User: The target is a YybH family protein from Pseudomonas veronii: MPSTAPQLEQIKTTLQQIQDLWHQGKADDVVSHYASDAILTGEGIPVVVRGSEQLQQGLAGLLASAPDANFDIRIGRVLAEDVAETWITVSAQSSGLALRALLVWVRIGGAWQIKSESFSAGGSF

The starting nanobody, numbered sequentially along its chain, is: QVQLVESGGGLVQAGGSLRLSCAASGFPVLAIHQAWYRQAPGKEREWVAAIYIREGSTRYADSVKGRFTISRDNAKNTVYLQMNSLKPEDTAVYYCNVQRWNKLGGLTDYWGQGTQVTVSA

Predicted complex (target, then binder):
Amino acid sequence: MPSTAPQLEQIKTTLQQIQDLWHQGKADDVVSHYASDAILTGEGIPVVVRGSEQLQQGLAGLLASAPDANFDIRIGRVLAEDVAETWITVSAQSSGLALRALLVWVRIGGAWQIKSESFSAGGSF
Amino acid sequence: QVQLVESGGGLVQAGGSLRLSCAASGFPVLAIHQAWYRQAPGKEREWVAAIYIREGSTRYADSVKGRFTISRDNAKNTVYLQMNSLKPEDTAVYYCNVQRWNKLGGLTDYWGQGTQVTVSA
Repeated sequence: MPSTAPQLEQIKTTLQQIQDLWHQGKADDVVSHYASDAILTGEGIPVVVRGSEQLQQGLAGLLASAPDANFDIRIGRVLAEDVAETWITVSAQSSGLALRALLVWVRIGGAWQIKSESFSAGGSF
Repeated sequence: QVQLVESGGGLVQAGGSLRLSCAASGFPVLAIHQAWYRQAPGKEREWVAAIYIREGSTRYADSVKGRFTISRDNAKNTVYLQMNSLKPEDTAVYYCNVQRWNKLGGLTDYWGQGTQVTVSA
């Protein structure tokens, strides 16, 4: 494998922290890894989810449906010193759930936060 | 309303084959995938296989990979499970499942009543 950029290594660590919180059922703590003005949408969602309250509700619903979800980075790209994107799979063996997601990350105060998320059903990359 | 009806279960010798079908009516427009689950006596229900409606990709539990094949008739919204090289540990009630997004970003599941598969040694 070619060398991974430091930003992507830091993001991988952050995503692992998110996964650990997910497995503990800590939806509020998961939401804290999203920027305060983050947006989320995806296949079949009738609205764009905005802000911490809507994100908490949406992510809590998905967490309840797939508490064993694992997150795997499939493609990572550094777009600027403090901006990156990751194309990930979210999968849960207990249900066979598989999602593909694009996450756009920004580094704020030394911490990587999710600024935008878009997902679709399916696990193929 | 979504209604799922499984068929094709029965008694079969180890090493044999069965083909399960799940007919769906009232199929939800925003359905993500159709799946099969199974529940053996005294055990929790477990996922077996899934097929994604739009992209057509399939996923399998490790215990059935290479032996089971899920497929779909798009015109009829019918999903099939071809089960080959059956083992006694495949004995279970098999359930059809359809999963869709709900408006809050979570998932909604619809279930059939199940069909019994019994594999004798």

Model: All structures and binding effects here are predictions from computer-modelled interfaces, not measurements.

User: The binder's Tyr52 in CDR2 hydrogen-bonds to the target's Gly96 and Ala98 backbone and rests on Ala98, Ala121 and Gly122. After tyrosine 52 to arginine, is binding more or less avid?

Model: Less avid, the prediction suggests. No reliable bound arrangement emerges. A flat ring probably covers these small residues better than a flexible, charged chain.

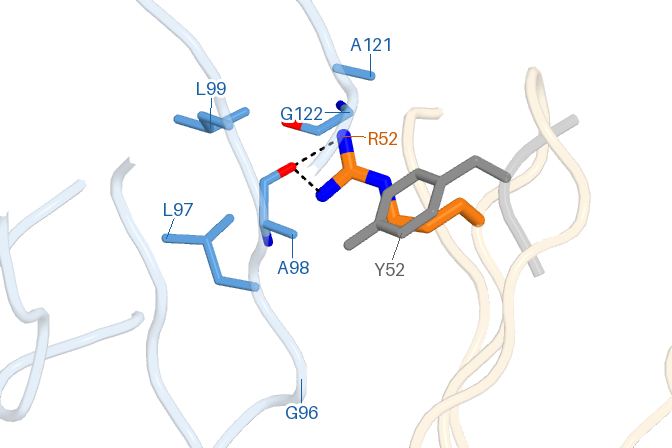
Tyrosine 52 to arginine near the target's Gly96, Ala98 and Ala121, with the old side chain gray, the new orange and target residues blue. Throughout, dashed lines are the polar contacts of just the one model drawn; the text follows the consensus of the predictions, so the two can differ.

User: The binder's Leu107 in CDR3 lies against the target's Leu62, Ser65 and Leu97. Which way does leucine 107 to lysine shift affinity?

Model: Downward; predicted affinity drops, and the docking becomes uncertain. A charge is probably costly beside the target's leucines.

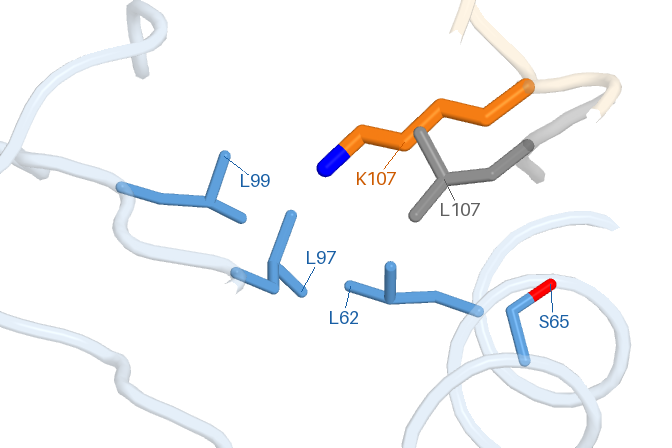
Leucine 107 to lysine, overlaid on the parent pose, near the target's Leu62, Ser65 and Leu97.

User: The binder's Ile32 in CDR1 contacts the target's Ala121. Estimate whether isoleucine 32 to phenylalanine improves, impairs or maintains binding.

Model: It improves predicted binding and enters the parent sequence. The ring keeps Ala121 and reaches the target's Leu97 and Leu99, apparently filling a hydrophobic space.

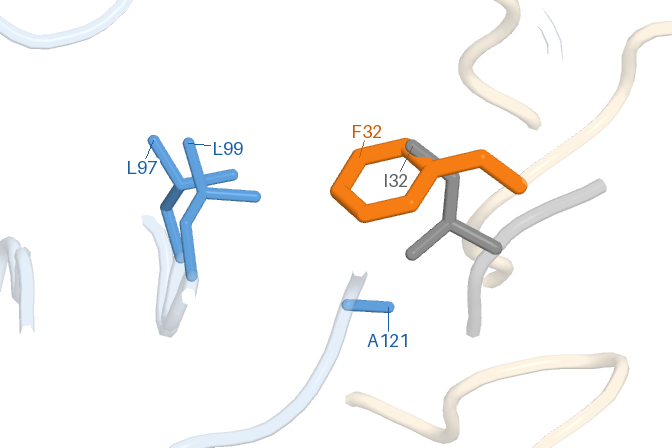
Isoleucine 32 to phenylalanine near the target's Leu97, Leu99 and Ala121.

User: The binder's Lys103 in CDR3 leans on the target's Pro46. Is lysine 103 to tyrosine a downgrade from the parent sequence?

Model: Yes, a large predicted downgrade, with no dependable placement on the target. Rings often suit proline, so that contact does not explain the loss.

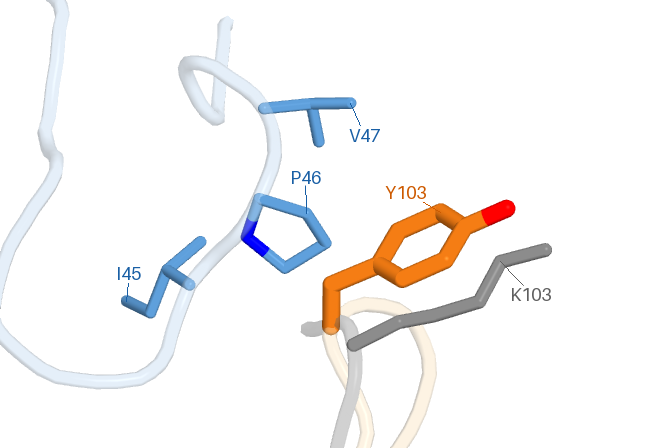
Lysine 103 to tyrosine near the target's Ile45, Pro46 and Val47.

User: The binder's Leu30 touches the target's Gly44 and Pro46, and Phe32 touches Leu97, Leu99 and Ala121. Its Trp101 hydrogen-bonds to the target's Glu43 backbone and covers Gly44, Ile45, Leu99 and Phe119. Do leucine 30 to aspartate, phenylalanine 32 to leucine and tryptophan 101 to isoleucine together make it stickier?

Model: No, it is predicted to be less sticky, and its position is unresolved. Losing two rings and adding a charge plausibly erodes hydrophobic packing, though no single mutation can be blamed.

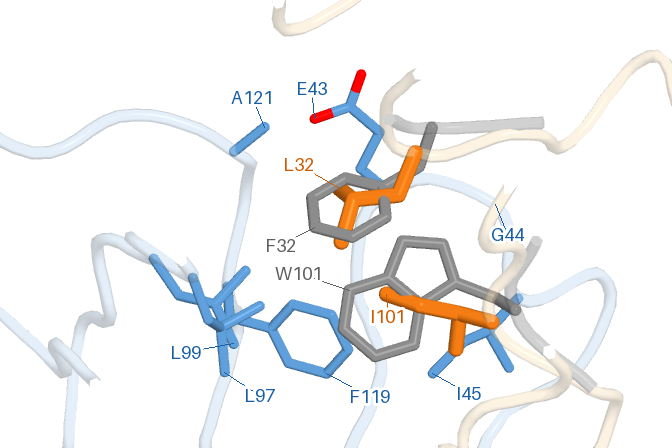
Tryptophan 101 to isoleucine and phenylalanine 32 to leucine near the target's Ile45, Leu99 and Phe119.

User: The binder's Tyr52 bonds to the target's Gly96 and Ala98 backbone, Ser57 has no consistent partner, and Leu107 meets the target's Leu62 and Ser65. After tyrosine 52 to phenylalanine, serine 57 to valine and leucine 107 to histidine, is binding more or less avid?

Model: Much less avid, it seems from the model, which finds no convincing complex. Losing the tyrosine hydroxyl could matter, but the mutations are confounded.

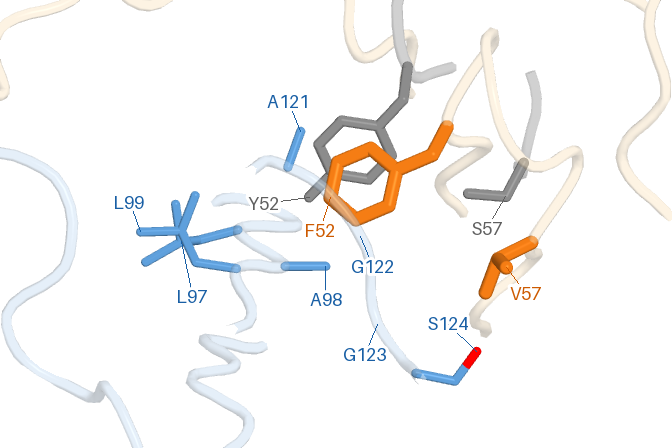
Tyrosine 52 to phenylalanine and serine 57 to valine near the target's Ala98, Ala121 and Gly122.

User: Predict how leucine 107 to histidine alone shifts affinity, at that contact with the target's Leu62 and Ser65.

Model: Sharply downward in the prediction, again without a settled pose. This mutation could account for the previous loss by itself. The rigid, more polar ring may fit poorly in this parent's loop.

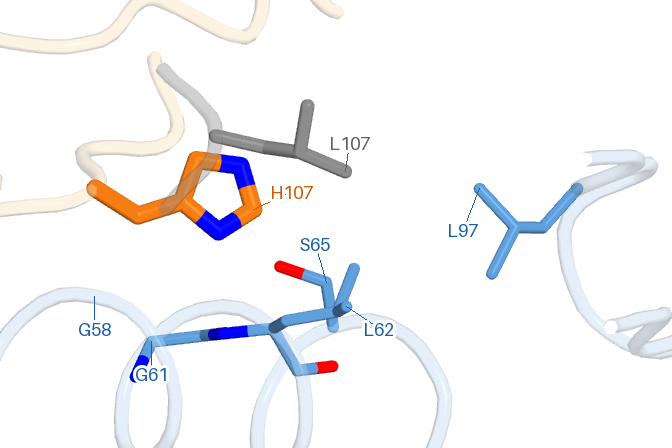
Leucine 107 to histidine near the target's Gly61, Leu62 and Ser65.

User: Does leucine 107 to glutamate, at the same contact, improve, impair or maintain binding?

Model: It greatly impairs predicted binding, leaving no trustworthy docking. Both charges fare badly here, probably because they shed water without gaining a partner.

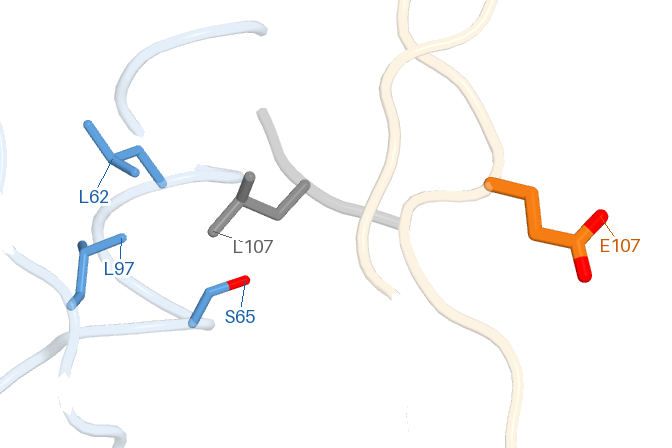
Leucine 107 to glutamate, overlaid on the parent pose, near the target's Leu62, Ser65 and Leu97.

User: The binder's Glu55 in CDR2 now only grazes the target's Arg100, Ala121 and Gly122. Is glutamate 55 to serine a downgrade?

Model: No, essentially a lateral move in the prediction, so the parent sequence stays. Serine finds no lasting partner, and the binder's Tyr52 loses its bond to the target's Gly96. The glutamate apparently contributes little here.

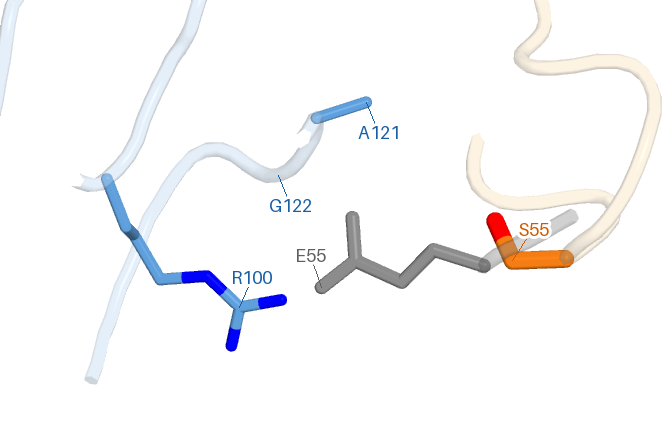
Glutamate 55 to serine near the target's Arg100, Ala121 and Gly122.

User: The binder's Gly106 in CDR3 brushes the target's helix at Gly58, Gly61 and Leu62. Does glycine 106 to threonine make it stickier?

Model: Yes, it is predicted to be stickier, and the mutation is kept. Threonine only skims the target's Gln57 and Gly58, but the binder's Gln99 gains a hydrogen bond to the target's Ser65. Binder contacts with the target's Pro46, Leu97 and Gly96 lapse at Leu30, Phe32 and Tyr52, respectively. Replacing flexible glycine may reseat the loop.

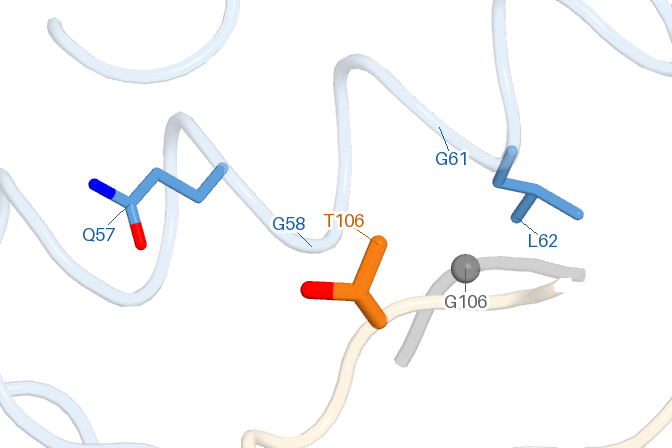
Glycine 106 to threonine near the target's Gln57, Gly58 and Leu62.

User: The binder's His33 grazes the target's Ser95 and Gly96, Ile53 has no regular contact, and Leu107 rests on the target's Leu62. After histidine 33 to lysine, isoleucine 53 to valine and leucine 107 to histidine, is binding more or less avid?

Model: Far more avid, by prediction, and all three join the parent sequence. Lys33 hydrogen-bonds to the target's Ser95 backbone, His107 lies against its Gly61 and Leu62, and Val53 stays unengaged. The binder's Trp101 trades the target's Gly44 for Gly58, and the Gln99 bond disappears. His107 hurt earlier, so Thr106 or the accompanying mutations probably change its setting; the credit cannot be divided.

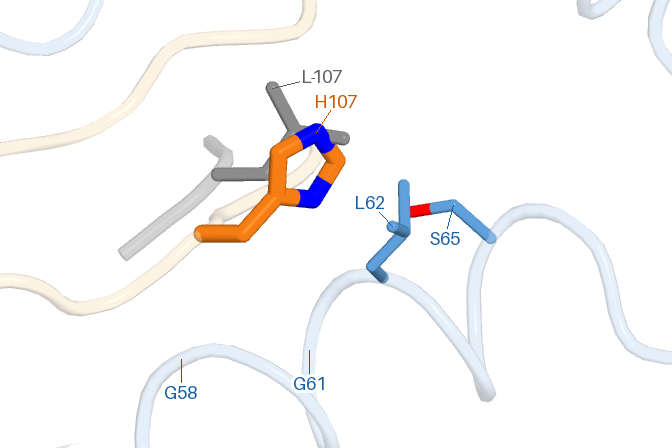
Leucine 107 to histidine near the target's Gly58, Gly61 and Leu62.

User: The binder's Glu55 now sits against the target's Gly122. Which way does glutamate 55 to serine shift affinity in this parent?

Model: Upward; predicted affinity rises, and serine is kept. Its side chain and backbone hydrogen-bond to the target's Glu43. The binder's Thr106 also bonds to the target's Gln57, and His107 reaches Gly58. A small, neutral donor suits an acidic neighbour, but evidently only when positioned to reach it.

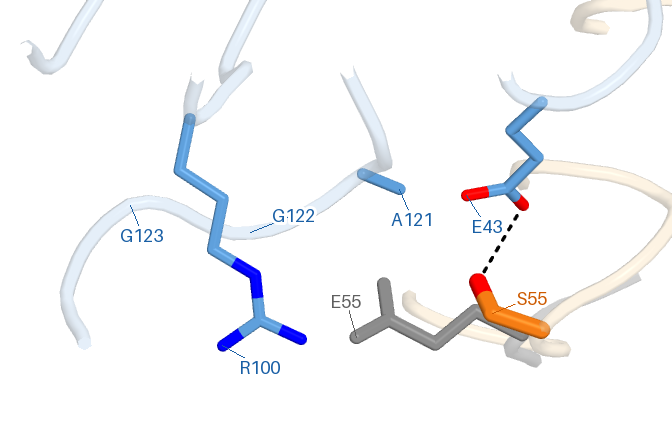
Glutamate 55 to serine near the target's Glu43, Arg100 and Gly122.

User: The binder's Phe32 now packs against the target's Leu99 and Phe119. Estimate the effect of phenylalanine 32 to leucine on binding.

Model: It is expected to impair binding severely, and no clear pose remains. Since isoleucine also trails phenylalanine, this spot probably needs the ring's size and shape as well as its hydrophobicity.

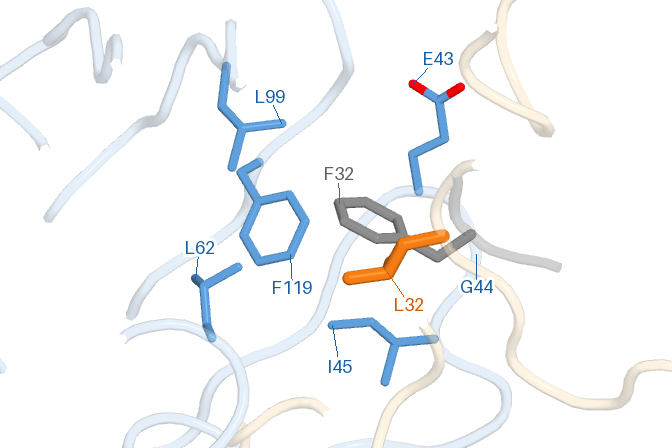
Phenylalanine 32 to leucine, overlaid on the parent pose, near the target's Leu99 and Phe119.

User: The binder's Arg54 lies against the target's Glu43, Lys103 against Pro46, and Leu104 just reaches Gln54. Is a variant with arginine 54 to glycine, lysine 103 to tyrosine and leucine 104 to asparagine a downgrade?

Model: Yes, a predicted downgrade. Gly54 scarcely meets the target's Glu43, Tyr103 retains Pro46, and Asn104 skims Gln54 and Gln57. The binder's Thr106 still touches Gln57 but loses its hydrogen bond. Removing a positive charge near Glu43 may contribute, though Tyr103 also hurt on its own.

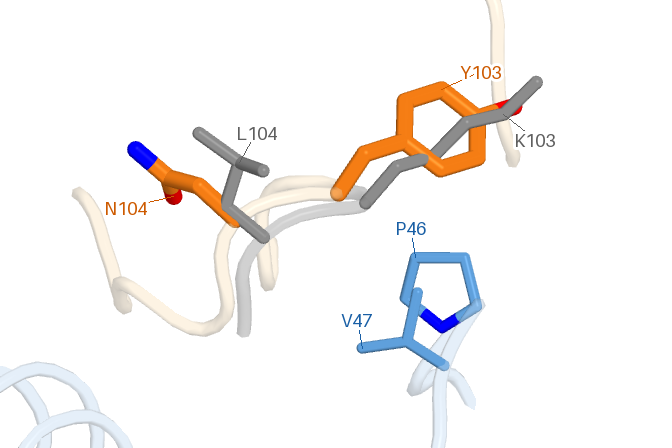
Lysine 103 to tyrosine and leucine 104 to asparagine near the target's Pro46 and Val47.

User: The binder's Phe32 contacts the target's Leu99 and Phe119, Ser55 bonds to Glu43, and Asp109 brushes Ser65. Do phenylalanine 32 to leucine, serine 55 to arginine and aspartate 109 to asparagine make it stickier?

Model: No, far less sticky in the model, with no credible docking. Leu32 alone does similar damage, so this says little about the other two.

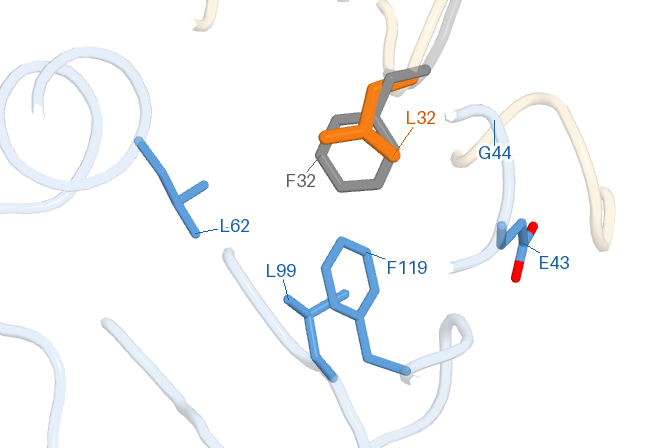
Phenylalanine 32 to leucine, overlaid on the parent pose, near the target's Leu62, Leu99 and Phe119.

User: The binder's Ala31 has no stable contact, Ser57 grazes the target's Ala121, and Asn102 grazes its Pro46 and Val47. After alanine 31 to proline, serine 57 to valine and asparagine 102 to aspartate, is binding more or less avid?

Model: More avid, the prediction indicates, and all three are kept. Val57 packs against the target's Ala121, while Pro31 and Asp102 remain peripheral. The binder's Tyr52 loses its bond to the target's Gly96, and Trp101 leaves Phe119. Valine's nonpolar contact or proline's stiffening of CDR1 could help, but neither is isolated.

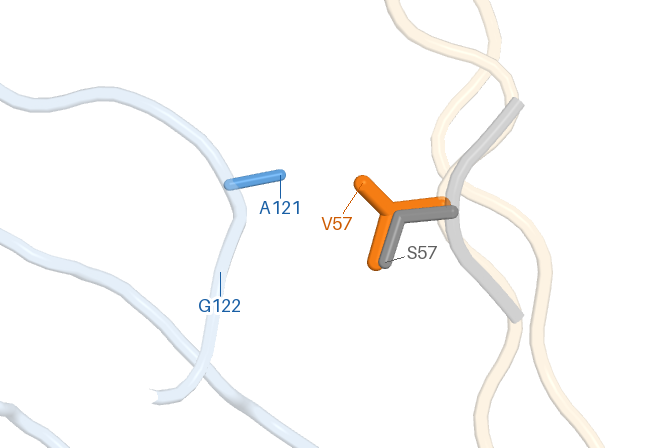
Serine 57 to valine near the target's Ala121 and Gly122.

User: Which design is best overall, and what does this target want?

Model: That last variant, with a confidently modelled interface and far better predicted binding than the start: QVQLVESGGGLVQAGGSLRLSCAASGFPVLPFKQAWYRQAPGKEREWVAAIYVRSGVTRYADSVKGRFTISRDNAKNTVYLQMNSLKPEDTAVYYCNVQRWDKLGTHTDYWGQGTQVTVSA

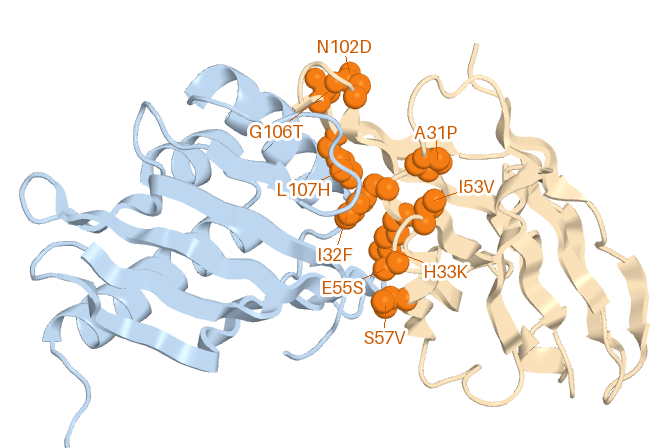
The final complex, with the target pale blue, the binder pale orange and side chains that differ from the start as orange spheres.

The predictions favor hydrophobic cover over the target's strands: an aromatic binder Phe32 on Leu99 and Phe119, with Tyr52 and Val57 on Ala121. They favor hydrogen-bond donors nearby, with the binder's Tyr52 reaching the target's Ala98 backbone, Lys33 and Trp47 its Ser95 backbone, and a small Ser55, beside Arg54, its Glu43.

Along the target's helix, they favor close CDR3 packing with neutral hydrogen bonding. The binder's bulky Trp101 spans the target's Ile45, Gly58 and Leu62, Gly105 bonds to Gly58, Thr106 to Gln57, and His107 to the Gly61 and Leu62 backbone.

They disfavor binder mutations to leucine at 32, arginine at 52, tyrosine at 103, and lysine or glutamate at 107. His107 and Ser55 appear in improved variants only after other changes, so neither should be assumed to help in a different parent sequence.